# Interface mutations in a minibinder against a Bacillales rubrerythrin-domain protein

The target is a rubrerythrin diiron-binding domain-containing protein from Bacillales, possibly a single domain of it. Its site is a mostly helical surface mixing aliphatic, aromatic and polar side chains.

Target sequence: MPLPYSALQESMRIIHDTAAGESNAEAFYRRLLELAPSEEERTIISSIRDDERRHLQILREIYLAFTGKEVQVSVPISVYNEATSYEGALKQALYTKWRMIEQAGSILAAMPTGYYQNLLAKIAVDNVAIVSKWNYLLISLLHS

The starting design is a 64-residue minibinder that faces the site with two helices.

Starting sequence: EFELPEKVERELRKLLGIIDSSDDSDDSSSEILEAIYRKLKDLADEVIRNIEDYLRDRKRRRRR

Modelled complex:
């Protein structure tokens, strides 16, 4: 079943906005690494950050391929309330990634079959692994 | 090193294999990706339910 052109446009907007938030994501991870209570937790957080960096690069590639335009990387924004506590930050990270997995269905359905759709499917697979890592970190904190 | 729960890791490895072996651009390819998405959503929802149950139990223990 062919998908409406507007669904692809909306998917490109979501991809753009996700990739444009890289500076905010980097600041978020930097703060988490300062707050993490152990080397094990910092290692896991670093692995998630590295995966997200790779994902954002792929999203930029997709956006360029489909629109002919580069993603406009946002100027860093002063956003201080989002990570006021380690527990709060872990919850935010968990639900944010879960919502991205929720969005993946409509994005994948809007994408033409082929190479870029497969890349997005692999990102969704990685995001489930990432959600599991956030879950582990949150449970570890709550047991301490 | 952190390790995923065995069930989650096994299912994600299966899905990656399916994605990597996909060489068809017709309707069957779309059905395969839809099935992959549904499995991913189910796994993610299970994780969310688990943590929400855990937080609810901790809250009850603290009130006692």
């Amino acid at each position: 079943m062919p998908l409406p052109y507007s669904a692809l446009q909306e998917s490109m907007r979501i991809i753009h906005d996700t990739a444009a938030g890289e500076s905010n994501a980097e600041a978020f991870y930097r703060r988490l690494l300062e707050l993490a209570p152990s080397e094990e937790e910092r290692t896991i957080i670093s692995s998630i950050r590295d995966d997200e960096r790779r994902h954002l690069q792929i999203l930029r590639e997709i956006y360029l391929a489909f629109t002919g335009k580069e993603v406009q990387v946002s100027v860093p924004i002063s956003v201080y309330n989002e990570a006021t506590s380690y527990e709060g930050a872990l919850k935010q990270a968990l639900y944010t990634k879960w919502r991205m997995i929720e969005q993946a269905g409509s994005i994948l359905a809007a994408m033409p079959t082929g190479y870029y759709q497969n890349l997005l499917a692999k990102i969704a697979v990685d995001n489930v692994a990432i959600v599991s890592k956030w879950n582990y970190l949150l449970i570890s904190l709550l047991h301490s | 090193e952190f390790e995923l729960p065995e069930k989650v890791e096994r299912e994600l490895r299966k899905l990656l294999g399916i994605i990597d072996s996909s060489d068809d651009s017709d309707d069957s390819s779309s059905e395969i990706l839809e099935a992959i998405y549904r499995k991913l959503k189910d796994l993610a929802d299970e994780v969310i339910r688990n943590i929400e149950d855990y937080l609810r139990d901790r809250k009850r223990r603290r009130r006692r």

All structures and binding effects are computed, and none has been measured. Each mutant derives from the best design so far, called the template, and is compared with it.

## The helical contact face

The first mutant combines isoleucine 19 to lysine, leucine 40 to phenylalanine and tyrosine 54 to tryptophan, and predicted affinity is much lower. In the template, first-helix Ile19 meets target Asn118, Ala121 and Lys122. On the second helix, Leu40 covers target Ala124, Val125 and Val128, while Tyr54 meets target Leu142 and His143. The mutant cannot be placed reliably; charge repulsion or crowding may contribute, but no mutation is isolated.

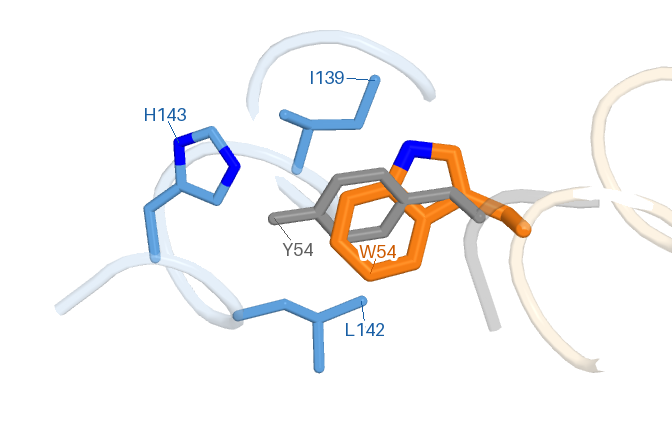
Tyrosine 54 to tryptophan, overlaid on the template pose, with the old side chain gray, the new orange, and target Ile139, Leu142 and His143 blue. Throughout, dashed lines are the polar contacts of just the one model drawn; the text counts only contacts that most of the models share.

Leucine 33 to aspartate, on the second helix, is predicted to be severely damaging. Leucine rests against target Gln117, whereas the mutant has no dependable binding mode. A charge is probably costly to shield from water here.

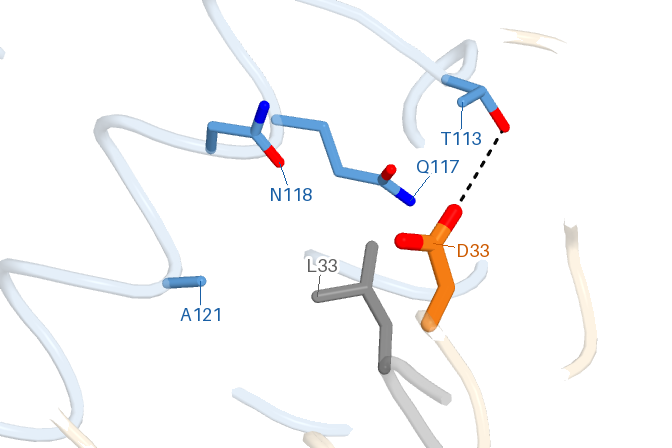
Leucine 33 to aspartate, near target Thr113, Gln117, Asn118 and Ala121.

With serine 30 to glutamine, predicted affinity is lower. Serine, early in the second helix, has no stable target contact, and glutamine adds a hydrogen bond to target Gln117. The contacts do not explain the decline.

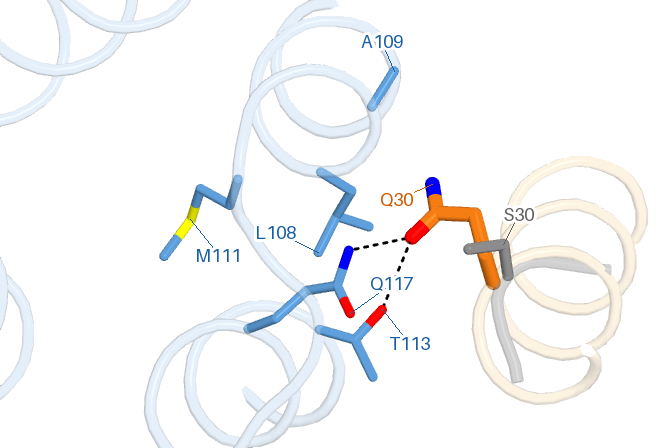
Serine 30 to glutamine, beside target Leu108, Thr113 and Gln117.

Together, phenylalanine 2 to leucine, tyrosine 37 to alanine and glutamate 52 to arginine are predicted to be strongly damaging. Binder Phe2 originally touches target Ile44, Lys133 and Tyr136, while binder Tyr37 and Glu52 hydrogen-bond to the target's Glu102 backbone and Tyr95, respectively. Any of these contacts could matter, and the mutant's orientation is uncertain.

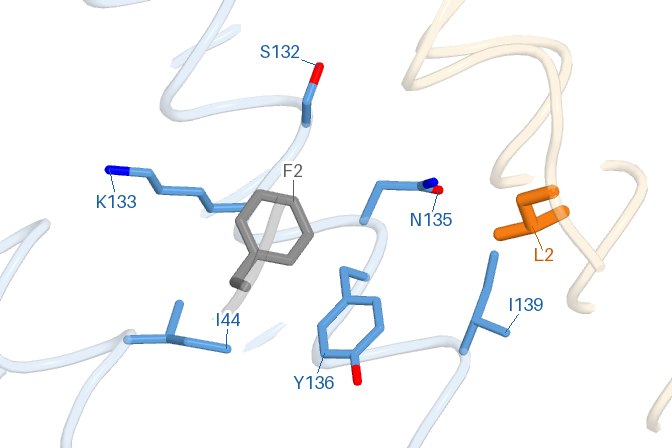
Phenylalanine 2 to leucine, overlaid on the template pose near target Ile44, Lys133 and Tyr136.

Predicted affinity is far lower for leucine 40 to aspartate, and no credible complex emerges. The nonpolar patch of target Ala124, Val125 and Val128 suits leucine but presumably cannot compensate a carboxylate for lost water.

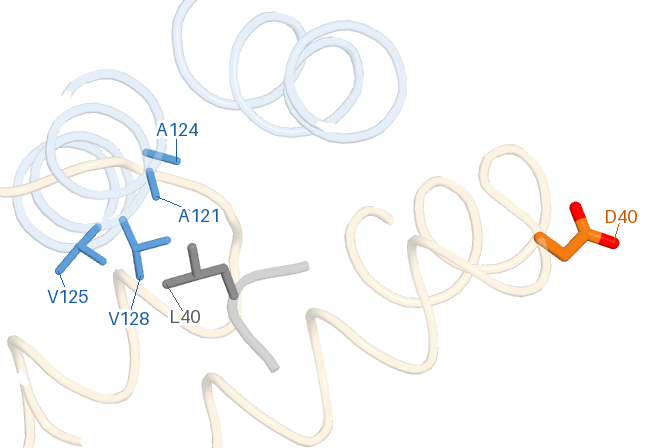
Leucine 40 to aspartate, overlaid on the template pose by target Ala124, Val125 and Val128.

A mutant carrying leucine 33 to asparagine, alanine 44 to tryptophan and isoleucine 48 to valine has much lower predicted affinity. Binder Ala44 sits against target Ile101, and binder Ile48 against target Leu94, Tyr95 and Trp98. The new contacts are uncertain, so added polarity, crowding and reduced packing all remain possible causes.

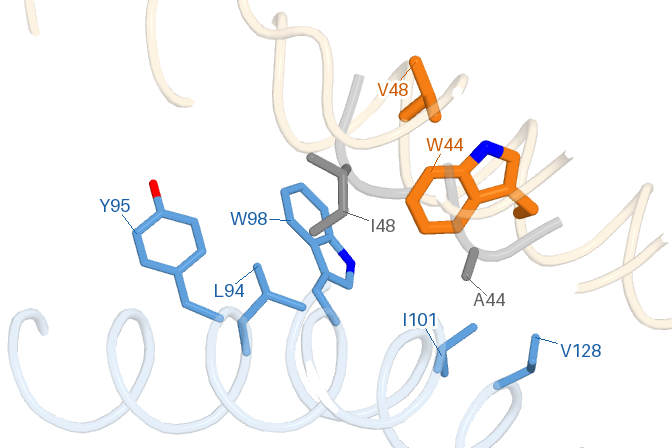
Alanine 44 to tryptophan and isoleucine 48 to valine, with target Leu94, Tyr95, Trp98 and Ile101.

Combining serine 25 to proline, aspartate 45 to glutamate and arginine 58 to leucine is predicted to be highly damaging. In the template, loop residue Ser25 has no lasting partner, Asp45 hydrogen-bonds to target Trp98, and Arg58 forms a salt bridge with target Glu87. Leucine cannot keep that bridge, although the cause is not isolated and the mutant docks unreliably.

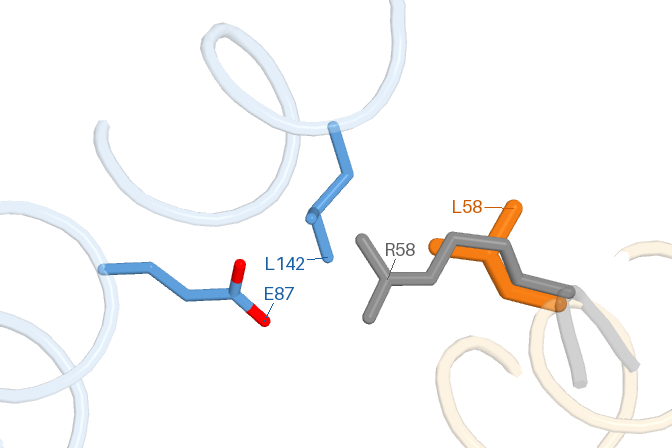
Arginine 58 to leucine, near target Glu87 and Leu142.

Aspartate 45 to phenylalanine alone gives far lower predicted affinity and no well-defined complex. It removes a negative charge near target Glu102, but also the hydrogen-bond acceptor for target Trp98. That bond, or aspartate's small size, may outweigh the repulsion.

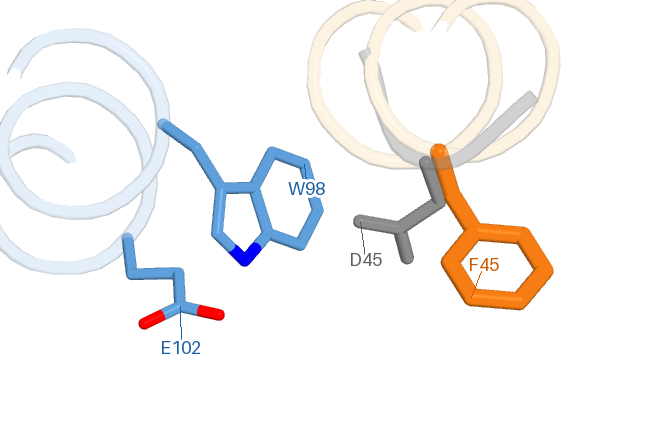
Aspartate 45 to phenylalanine, beside target Trp98 and Glu102.

Leucine 33 to isoleucine is predicted to be advantageous and enters the template. Isoleucine keeps the contact with target Gln117 and also reaches target Leu108. Unlike aspartate or asparagine it remains nonpolar, and its branching appears to fit better than leucine's.

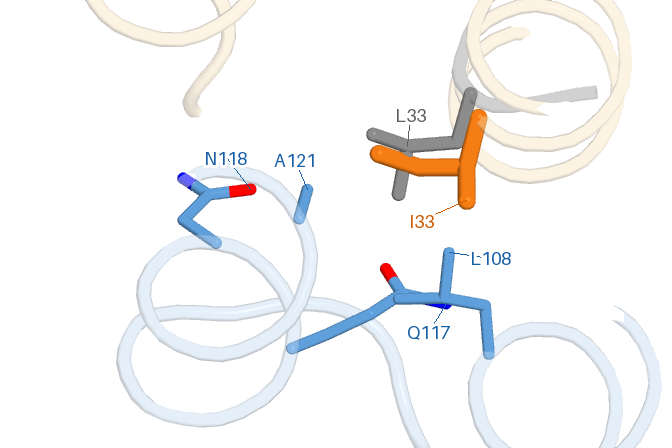
Leucine 33 to isoleucine, among target Leu108, Gln117, Asn118 and Ala121.

## The central patch and its flanks

For alanine 44 to glycine, predicted affinity is much lower, and the binding geometry is unresolved. Removing the methyl group that meets target Ile101 probably costs both packing and helix stability.

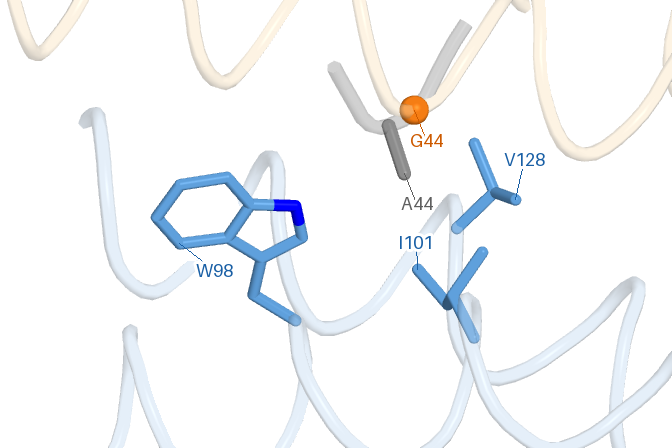
Alanine 44 to glycine, near target Trp98, Ile101 and Val128.

Tyrosine 37 to asparagine is predicted to be severely damaging. Tyrosine lies across target Ala104, Gly105 and Leu108 and hydrogen-bonds to the target's Glu102 backbone. Asparagine is probably too short to do both, and the mutant finds no reliable placement.

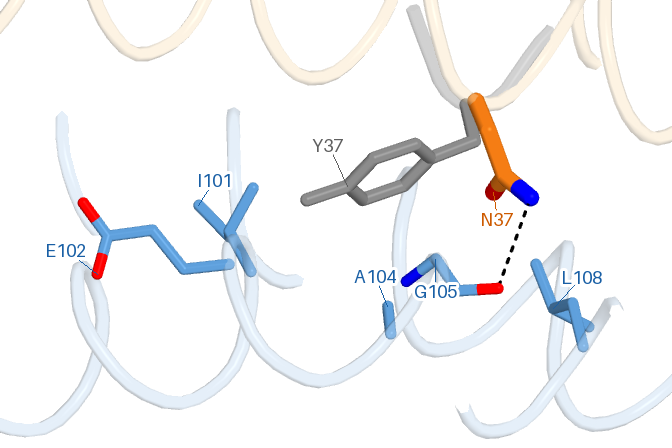
Tyrosine 37 to asparagine, with target Glu102, Ala104, Gly105 and Leu108.

On the first helix, leucine 16 to phenylalanine leaves predicted affinity far lower. Leucine touches target Val125, and phenylalanine additionally touches target Lys122. The ring may fit awkwardly, but the contacts alone do not account for the loss.

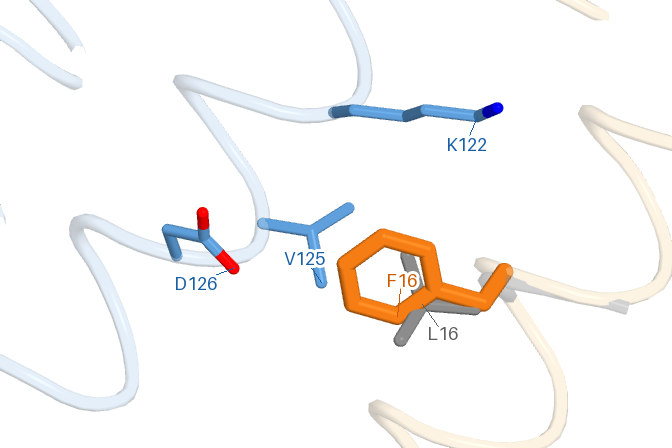
Leucine 16 to phenylalanine, beside target Lys122, Val125 and Asp126.

Isoleucine 51 to threonine gives higher predicted affinity and is carried forward. Isoleucine contacts target Leu94, Leu138 and Ile139; threonine retains the first and hydrogen-bonds to target Asn135, as binder Asn50 now does too. These polar pairings seem to outweigh the lost interactions, which include those of binder Tyr54 with target Leu142 and its hydrogen bond to target His143.

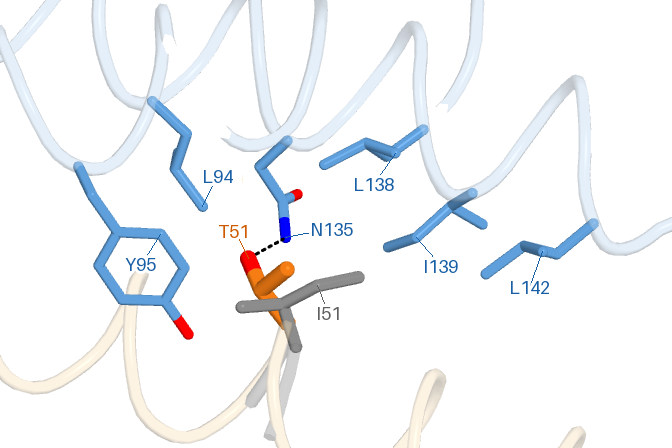
Isoleucine 51 to threonine, among target Leu94, Asn135, Leu138 and Ile139.

## The interface rim and chain termini

Arginine 64 to glutamine is predicted to be tolerated, with no clear gain, so the template stands. Neither side chain steadily engages the target from the binder's C-terminus.

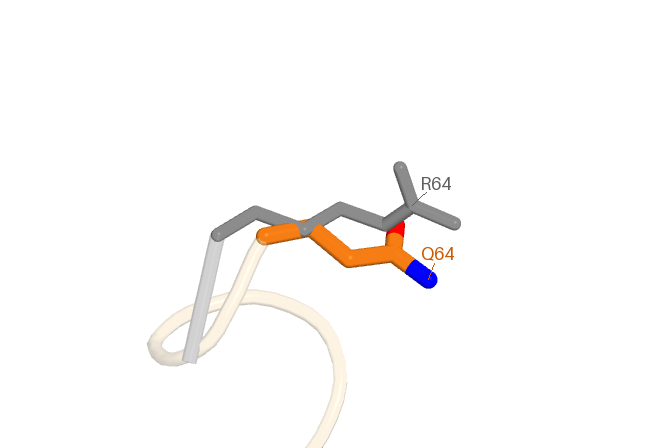
Arginine 64 to glutamine, with no target residue close enough to draw.

Predicted affinity is essentially unchanged by glutamate 1 to serine, phenylalanine 2 to lysine and leucine 12 to alanine, which are not retained. Binder Ser1 newly grazes target Tyr136, and binder Lys2 keeps phenylalanine's contact with that residue but loses target Ile139. Alanine only brushes target Val125, where leucine also covers target Val128 and Ala129. New packing by binder Pro5, Val8 and Leu15 may compensate.

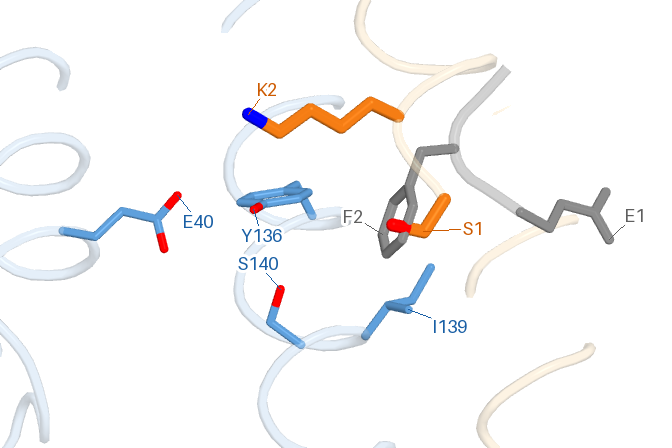
Phenylalanine 2 to lysine and glutamate 1 to serine, near target Tyr136 and Ile139.

The combination of proline 5 to phenylalanine, serine 29 to histidine and isoleucine 36 to valine is predicted to be advantageous and becomes the template. Proline only skims target Ser132, whereas phenylalanine rests on it and on target Lys133. Histidine firms up serine's faint contact with target Thr113 and hydrogen-bonds to target Asn118. Binder position 36 has no stable contact either way. Binder Asp24 and Ser30 gain hydrogen bonds to target Asn118 and Thr113, respectively, while binder Ile19 loses contact with that asparagine. A broader interface probably helps, but no single mutation can be credited.

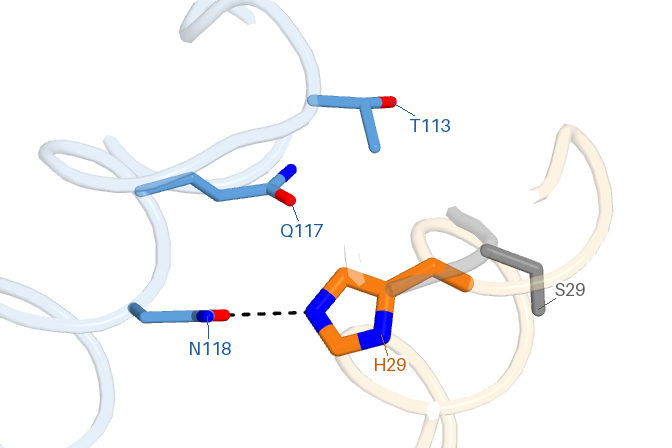
Serine 29 to histidine, beside target Thr113, Gln117 and Asn118.

Glutamate 9 to glutamine, aspartate 27 to proline and leucine 55 to tyrosine are jointly predicted to be tolerated, and the template is unchanged. Glutamine gains a hydrogen bond to target Ser132, while binder loop position 27 remains unengaged. Tyrosine keeps leucine's contacts with target Lys91 and Leu142, reaches target Leu138 and hydrogen-bonds to target Glu87. Why these additions bring no clear benefit is not apparent.

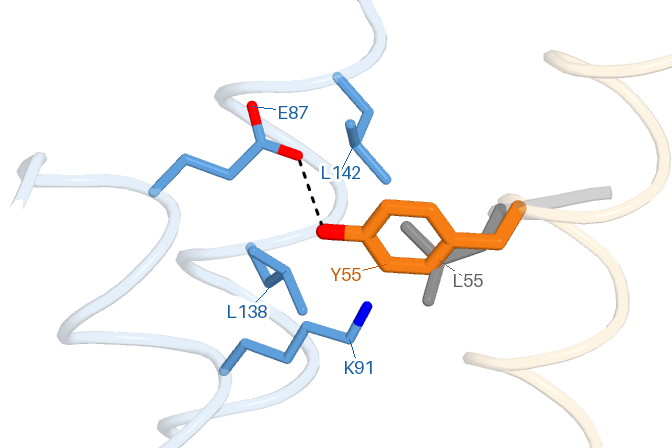
Leucine 55 to tyrosine, among target Glu87, Lys91, Leu138 and Leu142.

## The whole interface

The best design carries Phe5, His29, Ile33, Val36 and Thr51, and its predicted affinity is much higher than the starting design's, with a confidently modelled interface.

Final sequence: EFELFEKVERELRKLLGIIDSSDDSDDSHSEIIEAVYRKLKDLADEVIRNTEDYLRDRKRRRRR

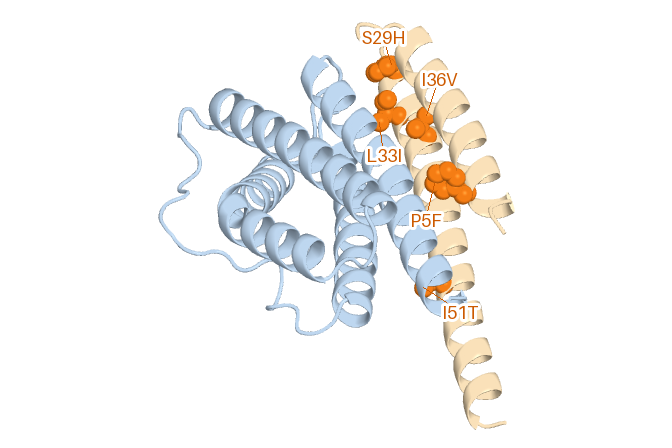
The final complex, with the target pale blue, the binder pale orange and side chains that differ from the start as orange spheres.

The predictions favor a largely nonpolar face along the binder's second helix. It needs isoleucine at 33 against target Leu108, tyrosine at 37 across target Ala104 and Gly105, leucine at 40 on target Val125 and Val128, and alanine at 44 against target Ile101. On the first helix, leucine is preferred at 16.

Around this core, they favor polar side chains with matching partners: aspartate at 45 for target Trp98 and threonine at 51 for target Asn135. Binder Phe5 and His29 extend the rim, though they are supported only as a set with Val36. The individual roles of binder Ile48, Glu52 and Arg58 remain untested.

The predictions disfavor aspartate at binder positions 33 and 40, asparagine at 37, glycine at 44, glutamine at 30, and phenylalanine at 16 or 45. The chain ends appear more permissive, and extra contacts alone do not ensure higher predicted affinity.